Researcher: The target is a 3'-5' exonuclease from a Glycomyces species, possibly a single domain of the enzyme: EPRFVAQPDEQSEVEAVVDQVVAWAEAGSELNSIVVCMPNGKAIRRHVEAIEAAGLPALAVRDEVPEDDAVHVTTVNGLKGTEYHRVVITGVGAKRYPRRFATDLAQTDPIAHAQAIERERNLLFVALTRACRELTVVWSGEPSPLLNQG

The starting design is a 73-residue minibinder: MTYPQLYAKIFIKLDDINSSKDKIKAIRRIVKESGYSLDTIKIVVEYIEENRGDDESFNELYKELKELKELKQ

The two are predicted to dock like this:
Amino acid sequence: EPRFVAQPDEQSEVEAVVDQVVAWAEAGSELNSIVVCMPNGKAIRRHVEAIEAAGLPALAVRDEVPEDDAVHVTTVNGLKGTEYHRVVITGVGAKRYPRRFATDLAQTDPIAHAQAIERERNLLFVALTRACRELTVVWSGEPSPLLNQG
Amino acid sequence: MTYPQLYAKIFIKLDDINSSKDKIKAIRRIVKESGYSLDTIKIVVEYIEENRGDDESFNELYKELKELKELKQ
């Protein structure tokens, strides 16, 4: 059963992500079966650092899935073709998703814009289906309109 | 091809690929199709890879490319 968590600001959003990861680790989950993902890879370092500050090893995942005993942090697109027991999706508020490259096409290339938005929708759907046991979705502010297309 | 079109084209290609071989192939195609120089496309690629295409990097890269006279029109 997916868990949806709205937060008032980005700091609270990061804290909620860390709280979920810690709860899973304390319940006995293997750390490398836990992934935190977000659309904007710039946020990876912040989340790795926050998880480490809470006392758990964490690792940015880029090209290949490492076997290291650490919580994995990656992008939504980096999650394609993978599967984890427990997934946190974060950074999917209305201000962050769909990503700006897609929205900036609206006036210059409406066909490419529609295709890019559909691509953003499909990437989010794939991420929402990567957890085989537990899924938590965290955002701040209003949720992305692409989350509400159920 | 305009800057928003170039940025989006490169972003999507990089977002879809998982290997260095596919990356090189994508860059070569973009050079042929876009009318931008290899140097300009490498700048955009490196910037996107380093920043993962956040909102601020789009505008910062635009200013940088404009200063270098790398933008078409």
């Amino acid at each position: 059963e997916p868990r949806f968590v709205a937060q008032p600001d980005e700091q609270s959003e990061v804290e909620a992500v860390v709280d979920q990861v810690v709860a899973w680790a304390e319940a006995g989950s293997e750390l490398n079966s836990i992934v935190v993902c977000m659309p904007n890879g710039k946020a990876i370092r912040r989340h790795v650092e926050a998880i480490e500050a809470a006392g758990l090893p964490a690792l940015a995942v880029r090209d290949e899935v490492p076997e290291d005993d650490a919580v994995h942090v990656t992008t939504v697109n980096g999650l394609k073709g993978t599967e984890y027991h427990r997934v946190v999706i974060t950074g999917v508020g209305a201000k962050r998703y769909p990503r700006r490259f897609a929205t900036d096409l609206a006036q210059t290339d409406p066909i490419a814009h529609a295709q890019a938005i559909e691509r953003e929708r499909n990437l989010l759907f794939v991420a929402l289906t990567r957890a085989c046991r537990e899924l938590t979705v965290v955002w701040s502010g209003e949720p992305s309109p692409l989350l509400n297309q159920g | 091809m305009t800057y928003p079109q170039l940025y989006a084209k490169i972003f999507i290609k990089l977002d879809d690929i998982n290997s260095s071989k596919d990356k090189i192939k994508a860059i070569r195609r973009i050079v042929k199709e876009s009318g931008y120089s290899l140097d300009t496309i490498k700048i955009v690629v490196e910037y996107i890879e380093e920043n993962r295409g956040d909102d601020e990097s789009f505008n910062e890269l635009y200013k940088e490319l404009k200063e270098l006279k790398e933008l078409k029109q």

What is the site like?

Modeller: It is rich in positive charge, from target Lys42, Arg45, Arg62, Lys80, Arg99, Arg100 and Arg119. Ile44, Ala60, Phe101 and Leu105 offer nonpolar surface, alongside polar Asn40, Asn77 and Thr108 and acidic Asp63, Asp104 and Asp109. All structures and binding outcomes here are computational estimates, not measurements.

Researcher: Each step edits the best design so far, the incumbent. What comes of D55P+E56V, where a binder loop enters helix 4?

Modeller: Predicted affinity decreases. Two acidic side chains give way to a rigid proline and a nonpolar valine. Neither this variant nor the start has a reliable placement on the target, so contacts cannot explain the result.

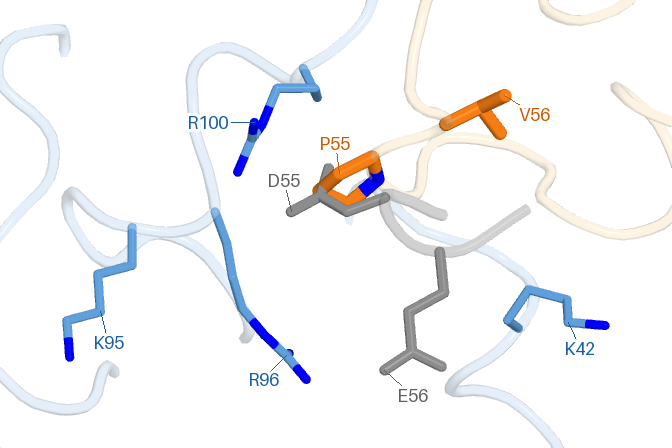
D55P+E56V is shown with old side chains in gray, new ones in orange, and target Lys42, Lys95, Arg96 and Arg100 in blue. Here and below, any dashes link polar atoms that lie close in one sampled model; a bond that most other predictions lack is treated as absent in the text.

Researcher: What about D16E, in helix 1?

Modeller: It is a poorer predicted binder. Glutamate keeps the charge and adds a methylene group, but with the docking uncertain, I cannot say why that matters.

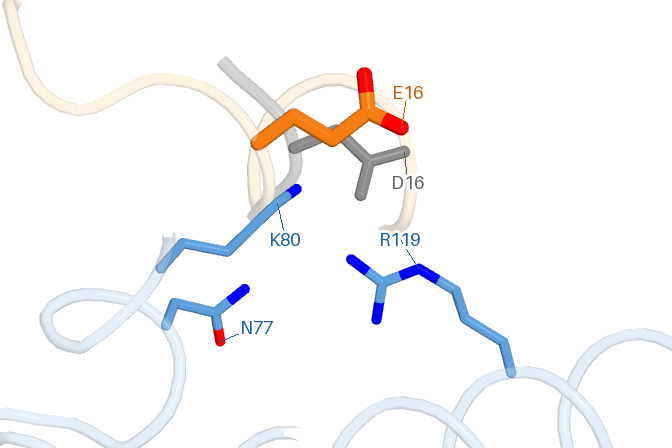
D16E is shown with target Asn77, Lys80 and Arg119.

Researcher: And D15H, next door?

Modeller: Predicted binding is weaker. A mostly neutral ring replaces a negative charge, which might suit a basic site less, though there is no trustworthy pose to support that.

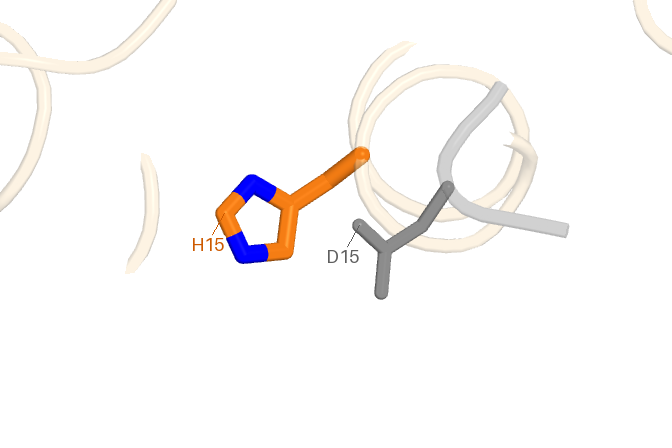
D15H is shown with the old binder laid onto the new pose and no target residue nearby.

Researcher: How does D55A+E56D fare, at the entrance to helix 4?

Modeller: The design is less likely to bind, by the model. One carboxylate disappears and the other moves closer to the backbone. Their effects cannot be separated, and the binder's position remains unresolved.

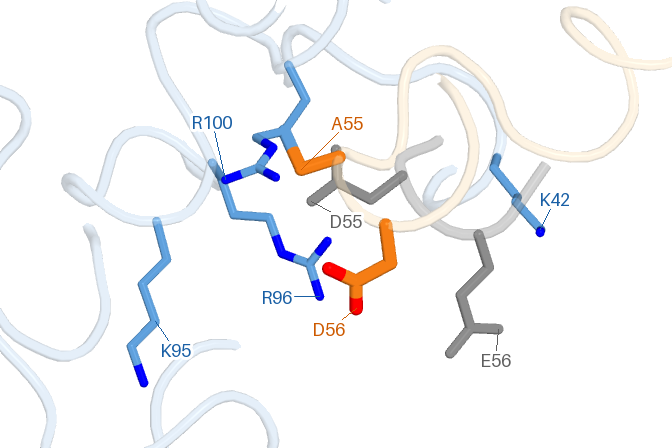
D55A+E56D appears with target Lys42, Lys95, Arg96 and Arg100.

Researcher: What of D16N+D55H, pairing helix 1 with that loop?

Modeller: It is predicted to bind more weakly. Both edits remove negative charge, possibly reducing attraction to the target, but I have no dependable contacts to point to.

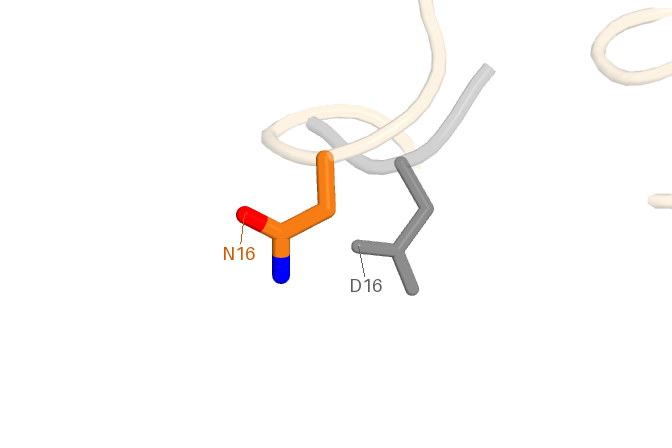
D16N is shown with the old binder overlaid on the new pose, without any target residue in range.

Researcher: What does F58K do, within helix 4?

Modeller: It lowers predicted affinity. Trading an aromatic ring for a charged chain could disturb the binder's own packing, although that is conjecture without a settled complex.

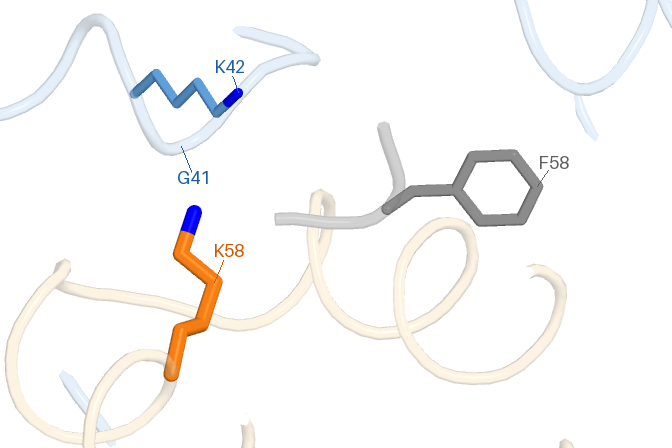
F58K appears with target Gly41 and Lys42, the old binder laid onto the new pose.

Researcher: And F11I+D15N, both in helix 1?

Modeller: The pair makes a poorer predicted binder, so the start is still the incumbent. A ring becomes a branched aliphatic chain and an acid becomes an amide. The docking is too uncertain to supply a reason.

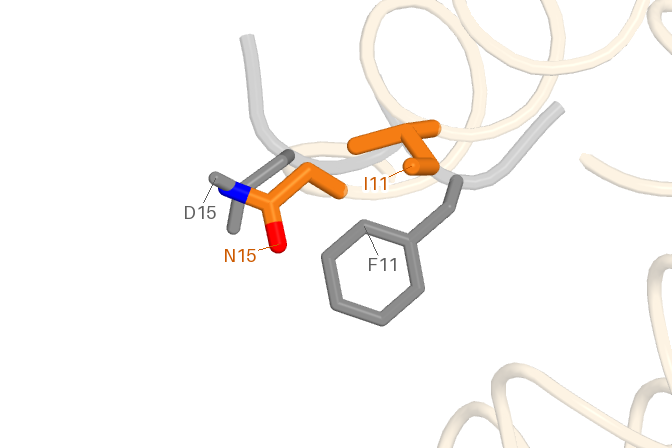
F11I+D15N is shown with the old binder superimposed on the new pose and no target residue close enough to draw.

Researcher: What happens with R52S, in the loop after helix 3?

Modeller: Predicted affinity increases greatly, and this becomes the incumbent. The binder now has a credible pose, yet its Ser52 makes no consistent contact with the target, so the benefit appears indirect. Removing a long, positive side chain may relieve repulsion or crowding near the basic surface, or let the loop change shape.

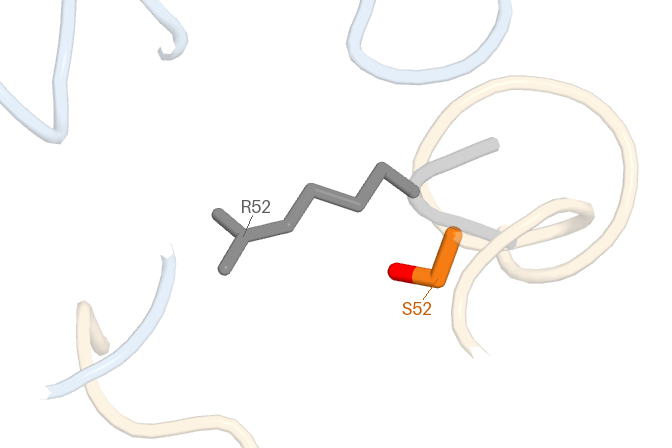
R52S is shown with the old binder laid onto the new pose and no target residue in range.

Researcher: With Ser52 carried forward, how does E50W in helix 3 compare?

Modeller: Predicted binding is essentially unchanged, and the incumbent stays. Binder Glu50 only grazes target Asn40, Gly41 and Lys42. Tryptophan rests against Asn40 and Lys42, and its backbone hydrogen-bonds to that of Gly41. Bulk evidently fits here, but the added contact brings no clear advantage.

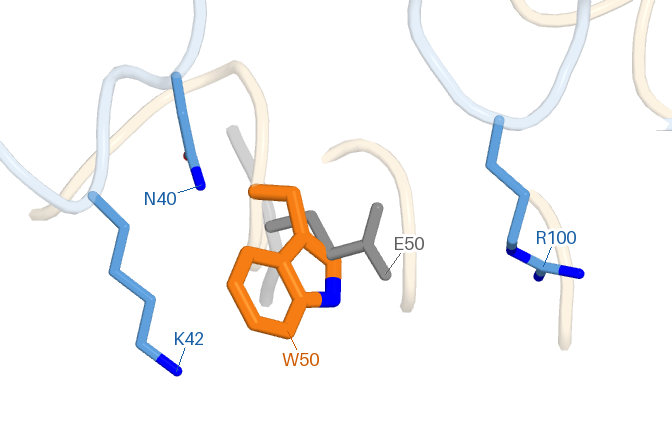
E50W is shown with target Asn40, Lys42 and Arg100.

Researcher: And E50R, at the same position?

Modeller: That design is predicted to bind far more weakly. Arginine merely brushes target Asn40 and Lys42, as glutamate does, while binder Tyr7 loses its hydrogen bond to target Arg100. Since neutral tryptophan is tolerated, positive charge near Lys42 seems a likelier problem than loss of the acid.

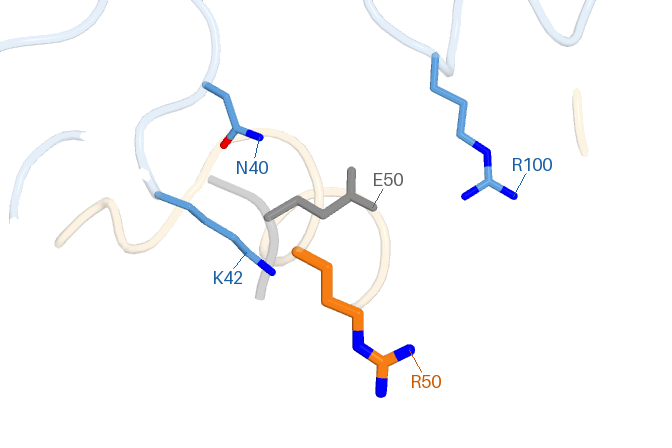
E50R is shown with target Asn40, Lys42 and Arg100.

Researcher: What does P4S+F11S do, back in helix 1?

Modeller: Predicted affinity decreases sharply. Binder Ser4 lies against target Asp104, as proline does. Binder Phe11 meets target Arg99 and Phe101, whereas serine retains only Phe101. Binder Glu50 gains a hydrogen bond to target Asn40, but the one from binder Tyr7 to target Arg100 goes. Neither edit can be blamed individually.

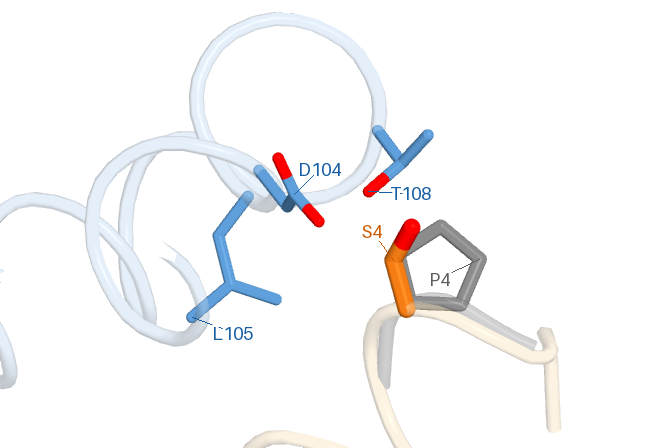
P4S appears with target Asp104, Leu105 and Thr108.

Researcher: How about F11N+D54Y, in helix 1 and the loop after helix 3?

Modeller: It is predicted to bind more tightly, and both edits join the incumbent. Binder Asn11 keeps contact with target Phe101 but not Arg99. Where binder Asp54 leans on target Arg45, tyrosine spreads over Gly41, Ile44 and Ala60 and forms a backbone hydrogen bond with Arg62.

Elsewhere, binder Pro4 meets target Thr108, binder Glu50 forms a salt bridge with target Lys42, and binder Gly53 gains a backbone hydrogen bond with target Arg45. Binder Asp55 leaves target Arg62. Covering a nonpolar patch with a ring plausibly helps, but the credit belongs to the pair.

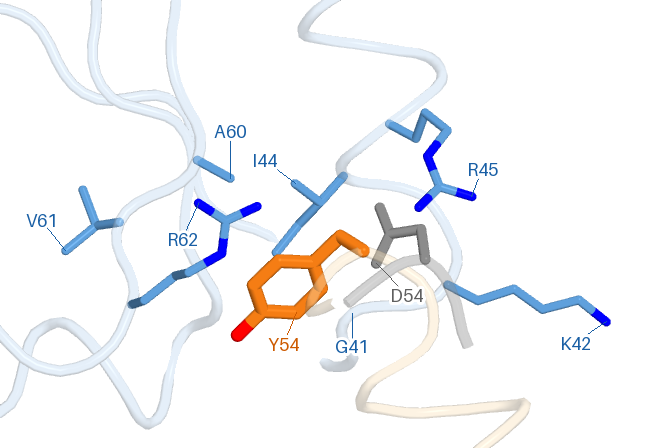
D54Y is shown with target Gly41, Lys42, Ile44, Arg45, Ala60, Val61 and Arg62.

Researcher: What follows from Y7T+G53P, in those same two regions?

Modeller: Predicted binding is stronger, making this the incumbent. Binder Tyr7 lies against target Arg100 and Phe101 and hydrogen-bonds to Arg100, while threonine just skims Phe101, so that bond appears dispensable. Binder Pro53 trades glycine's backbone bond with target Arg45 for packing against Gly41 and Lys42.

Binder Asp15 gains packing with target Asn77 and a backbone hydrogen bond with Lys80. Binder Glu50 gains a hydrogen bond to target Asn40 but loses its backbone bond with Lys42, and binder Thr2 and Pro4 draw back from target Thr108. Proline may steady the loop while the smaller threonine lets helix 1 resettle, though neither effect is isolated.

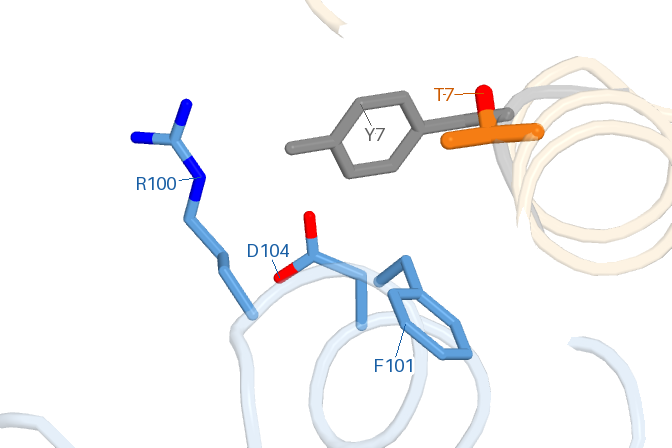
Y7T appears with target Arg100, Phe101 and Asp104.

Researcher: What about D15W+E50D, across helices 1 and 3?

Modeller: By the model, it is much less likely to bind. Binder Asp15 has a salt bridge with target Arg99 and backbone hydrogen bonds with Asn77 and Lys80. Tryptophan instead sits against target Glu83 and Cys132, in a different pose. Binder Glu50 engages target Asn40, Gly41 and Lys42, whereas the shorter aspartate finds no stable partner. Added bulk and lost charge at 15, reduced reach at 50, or both could be responsible.

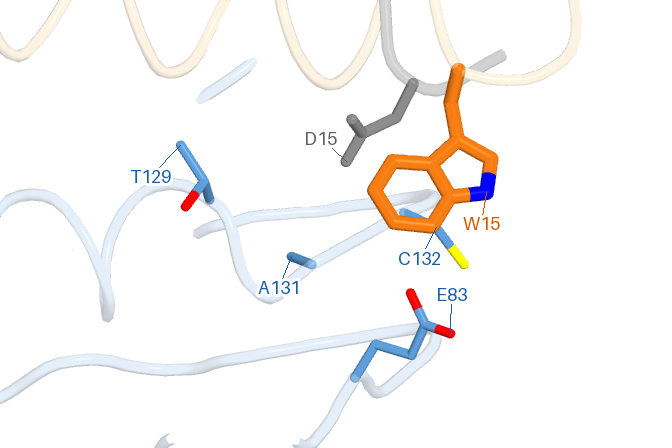
D15W is shown with target Glu83, Thr129, Ala131 and Cys132, the old binder overlaid on the new pose.

Researcher: And D16H+E49F, in the same helices?

Modeller: This is a far poorer predicted binder. Binder Asp16 forms a salt bridge with target Arg119, while histidine only brushes Asn77, Lys80 and Arg119. Binder position 49 hardly meets target Lys42 as either glutamate or phenylalanine. The lost bridge is a reasonable suspect, but both edits remove an acid near basic residues.

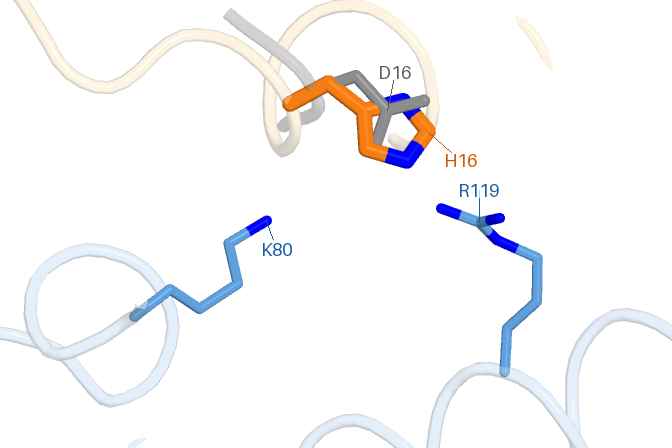
D16H appears with target Lys80 and Arg119.

Researcher: How does P4G+Q5S fare, early in helix 1?

Modeller: Predicted affinity decreases steeply. Binder Pro4 lightly touches target Asp104, Leu105 and Thr108, and glycine grazes only Leu105. Binder Ser5 preserves glutamine's hydrogen bond to target Asp109 but loses the packing against it. Smaller side chains cover less surface, and glycine may loosen the helix, so either edit could contribute.

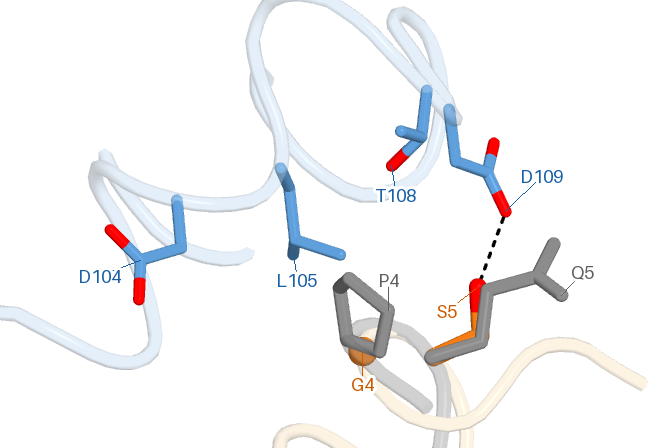
P4G+Q5S is shown with target Asp104, Leu105, Thr108 and Asp109.

Researcher: What does D16W do alone, further along that helix?

Modeller: Predicted binding is much weaker. The salt bridge to target Arg119 disappears, and tryptophan finds no lasting contact in exchange. Binder Glu50 also loses its hydrogen bond to target Asn40 and its salt bridge with Lys42. This suggests that a small acid at 16 supports the wider interface, though charge and size change together.

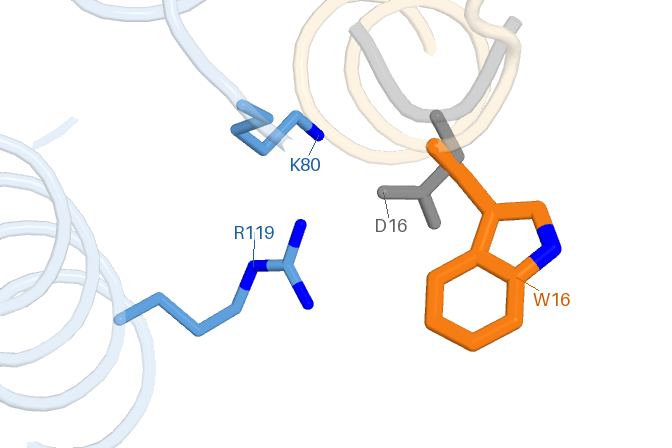
D16W is shown with target Lys80 and Arg119.

Researcher: And E33D, in helix 2?

Modeller: Predicted affinity stays about level, so the edit is not kept. Neither acid makes sustained contact with the target, which fits the outcome. Binder Thr2 regains contact with target Thr108 without evident benefit.

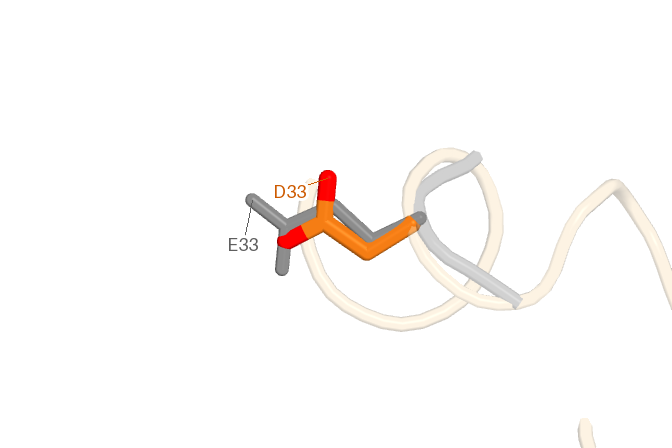
E33D is shown with no target residue close enough to draw.

Researcher: Which design is best overall?

Modeller: The incumbent carrying Y7T+F11N+R52S+G53P+D54Y is a far better predicted binder than the start, with a confidently modelled interface. Its sequence is: MTYPQLTAKINIKLDDINSSKDKIKAIRRIVKESGYSLDTIKIVVEYIEENSPYDESFNELYKELKELKELKQ

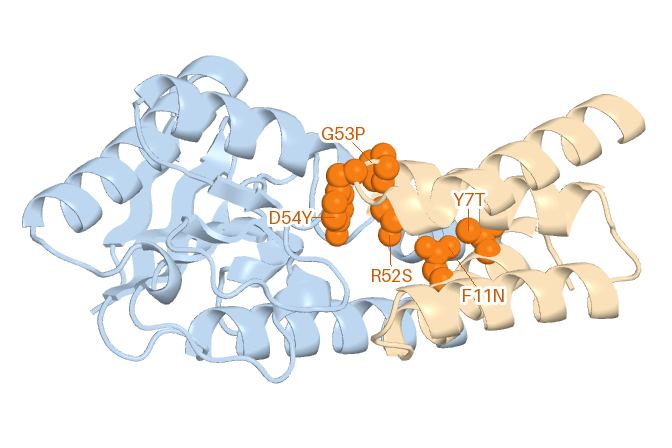
The whole final complex shows the target in pale blue and the binder in pale orange, with side chains that differ from the start as orange spheres.

Researcher: What does this target want from a binder?

Modeller: The predictions favor acids facing its basic residues: binder Asp15, Asp16, Glu46 and Glu50 pair with target Arg99, Arg119, Arg100 and Lys42, respectively. Asp16 has the most direct support, since even glutamate lowers predicted affinity in the starting design. Glu46 is never varied, and position 50 tolerates tryptophan at a stage before its salt bridge forms.

In the loop after helix 3, they favor small, neutral Ser52, the only retained edit whose benefit is isolated. Beside it, rigid Pro53 meets target Gly41 and Lys42, and aromatic Tyr54 covers target Ile44, Ala60 and Arg62. Binder Asp55 also rests against Arg62 in the final complex.

Along helix 1, small Ala8 meets target Leu105, while Asn11 and nonpolar Ile12 meet target Phe101, and binder positions 7 and 11 need not be aromatic. Polar binder Gln5 and Ser20 hydrogen-bond to target Asp109 and Asp63, respectively.

The predictions disfavor arginine at binder positions 50 and 52, and tryptophan at 16. With less certainty about the individual edits, they also disfavor enlarging 15 while shortening 50, and trimming Pro4 together with Gln5 or Phe11.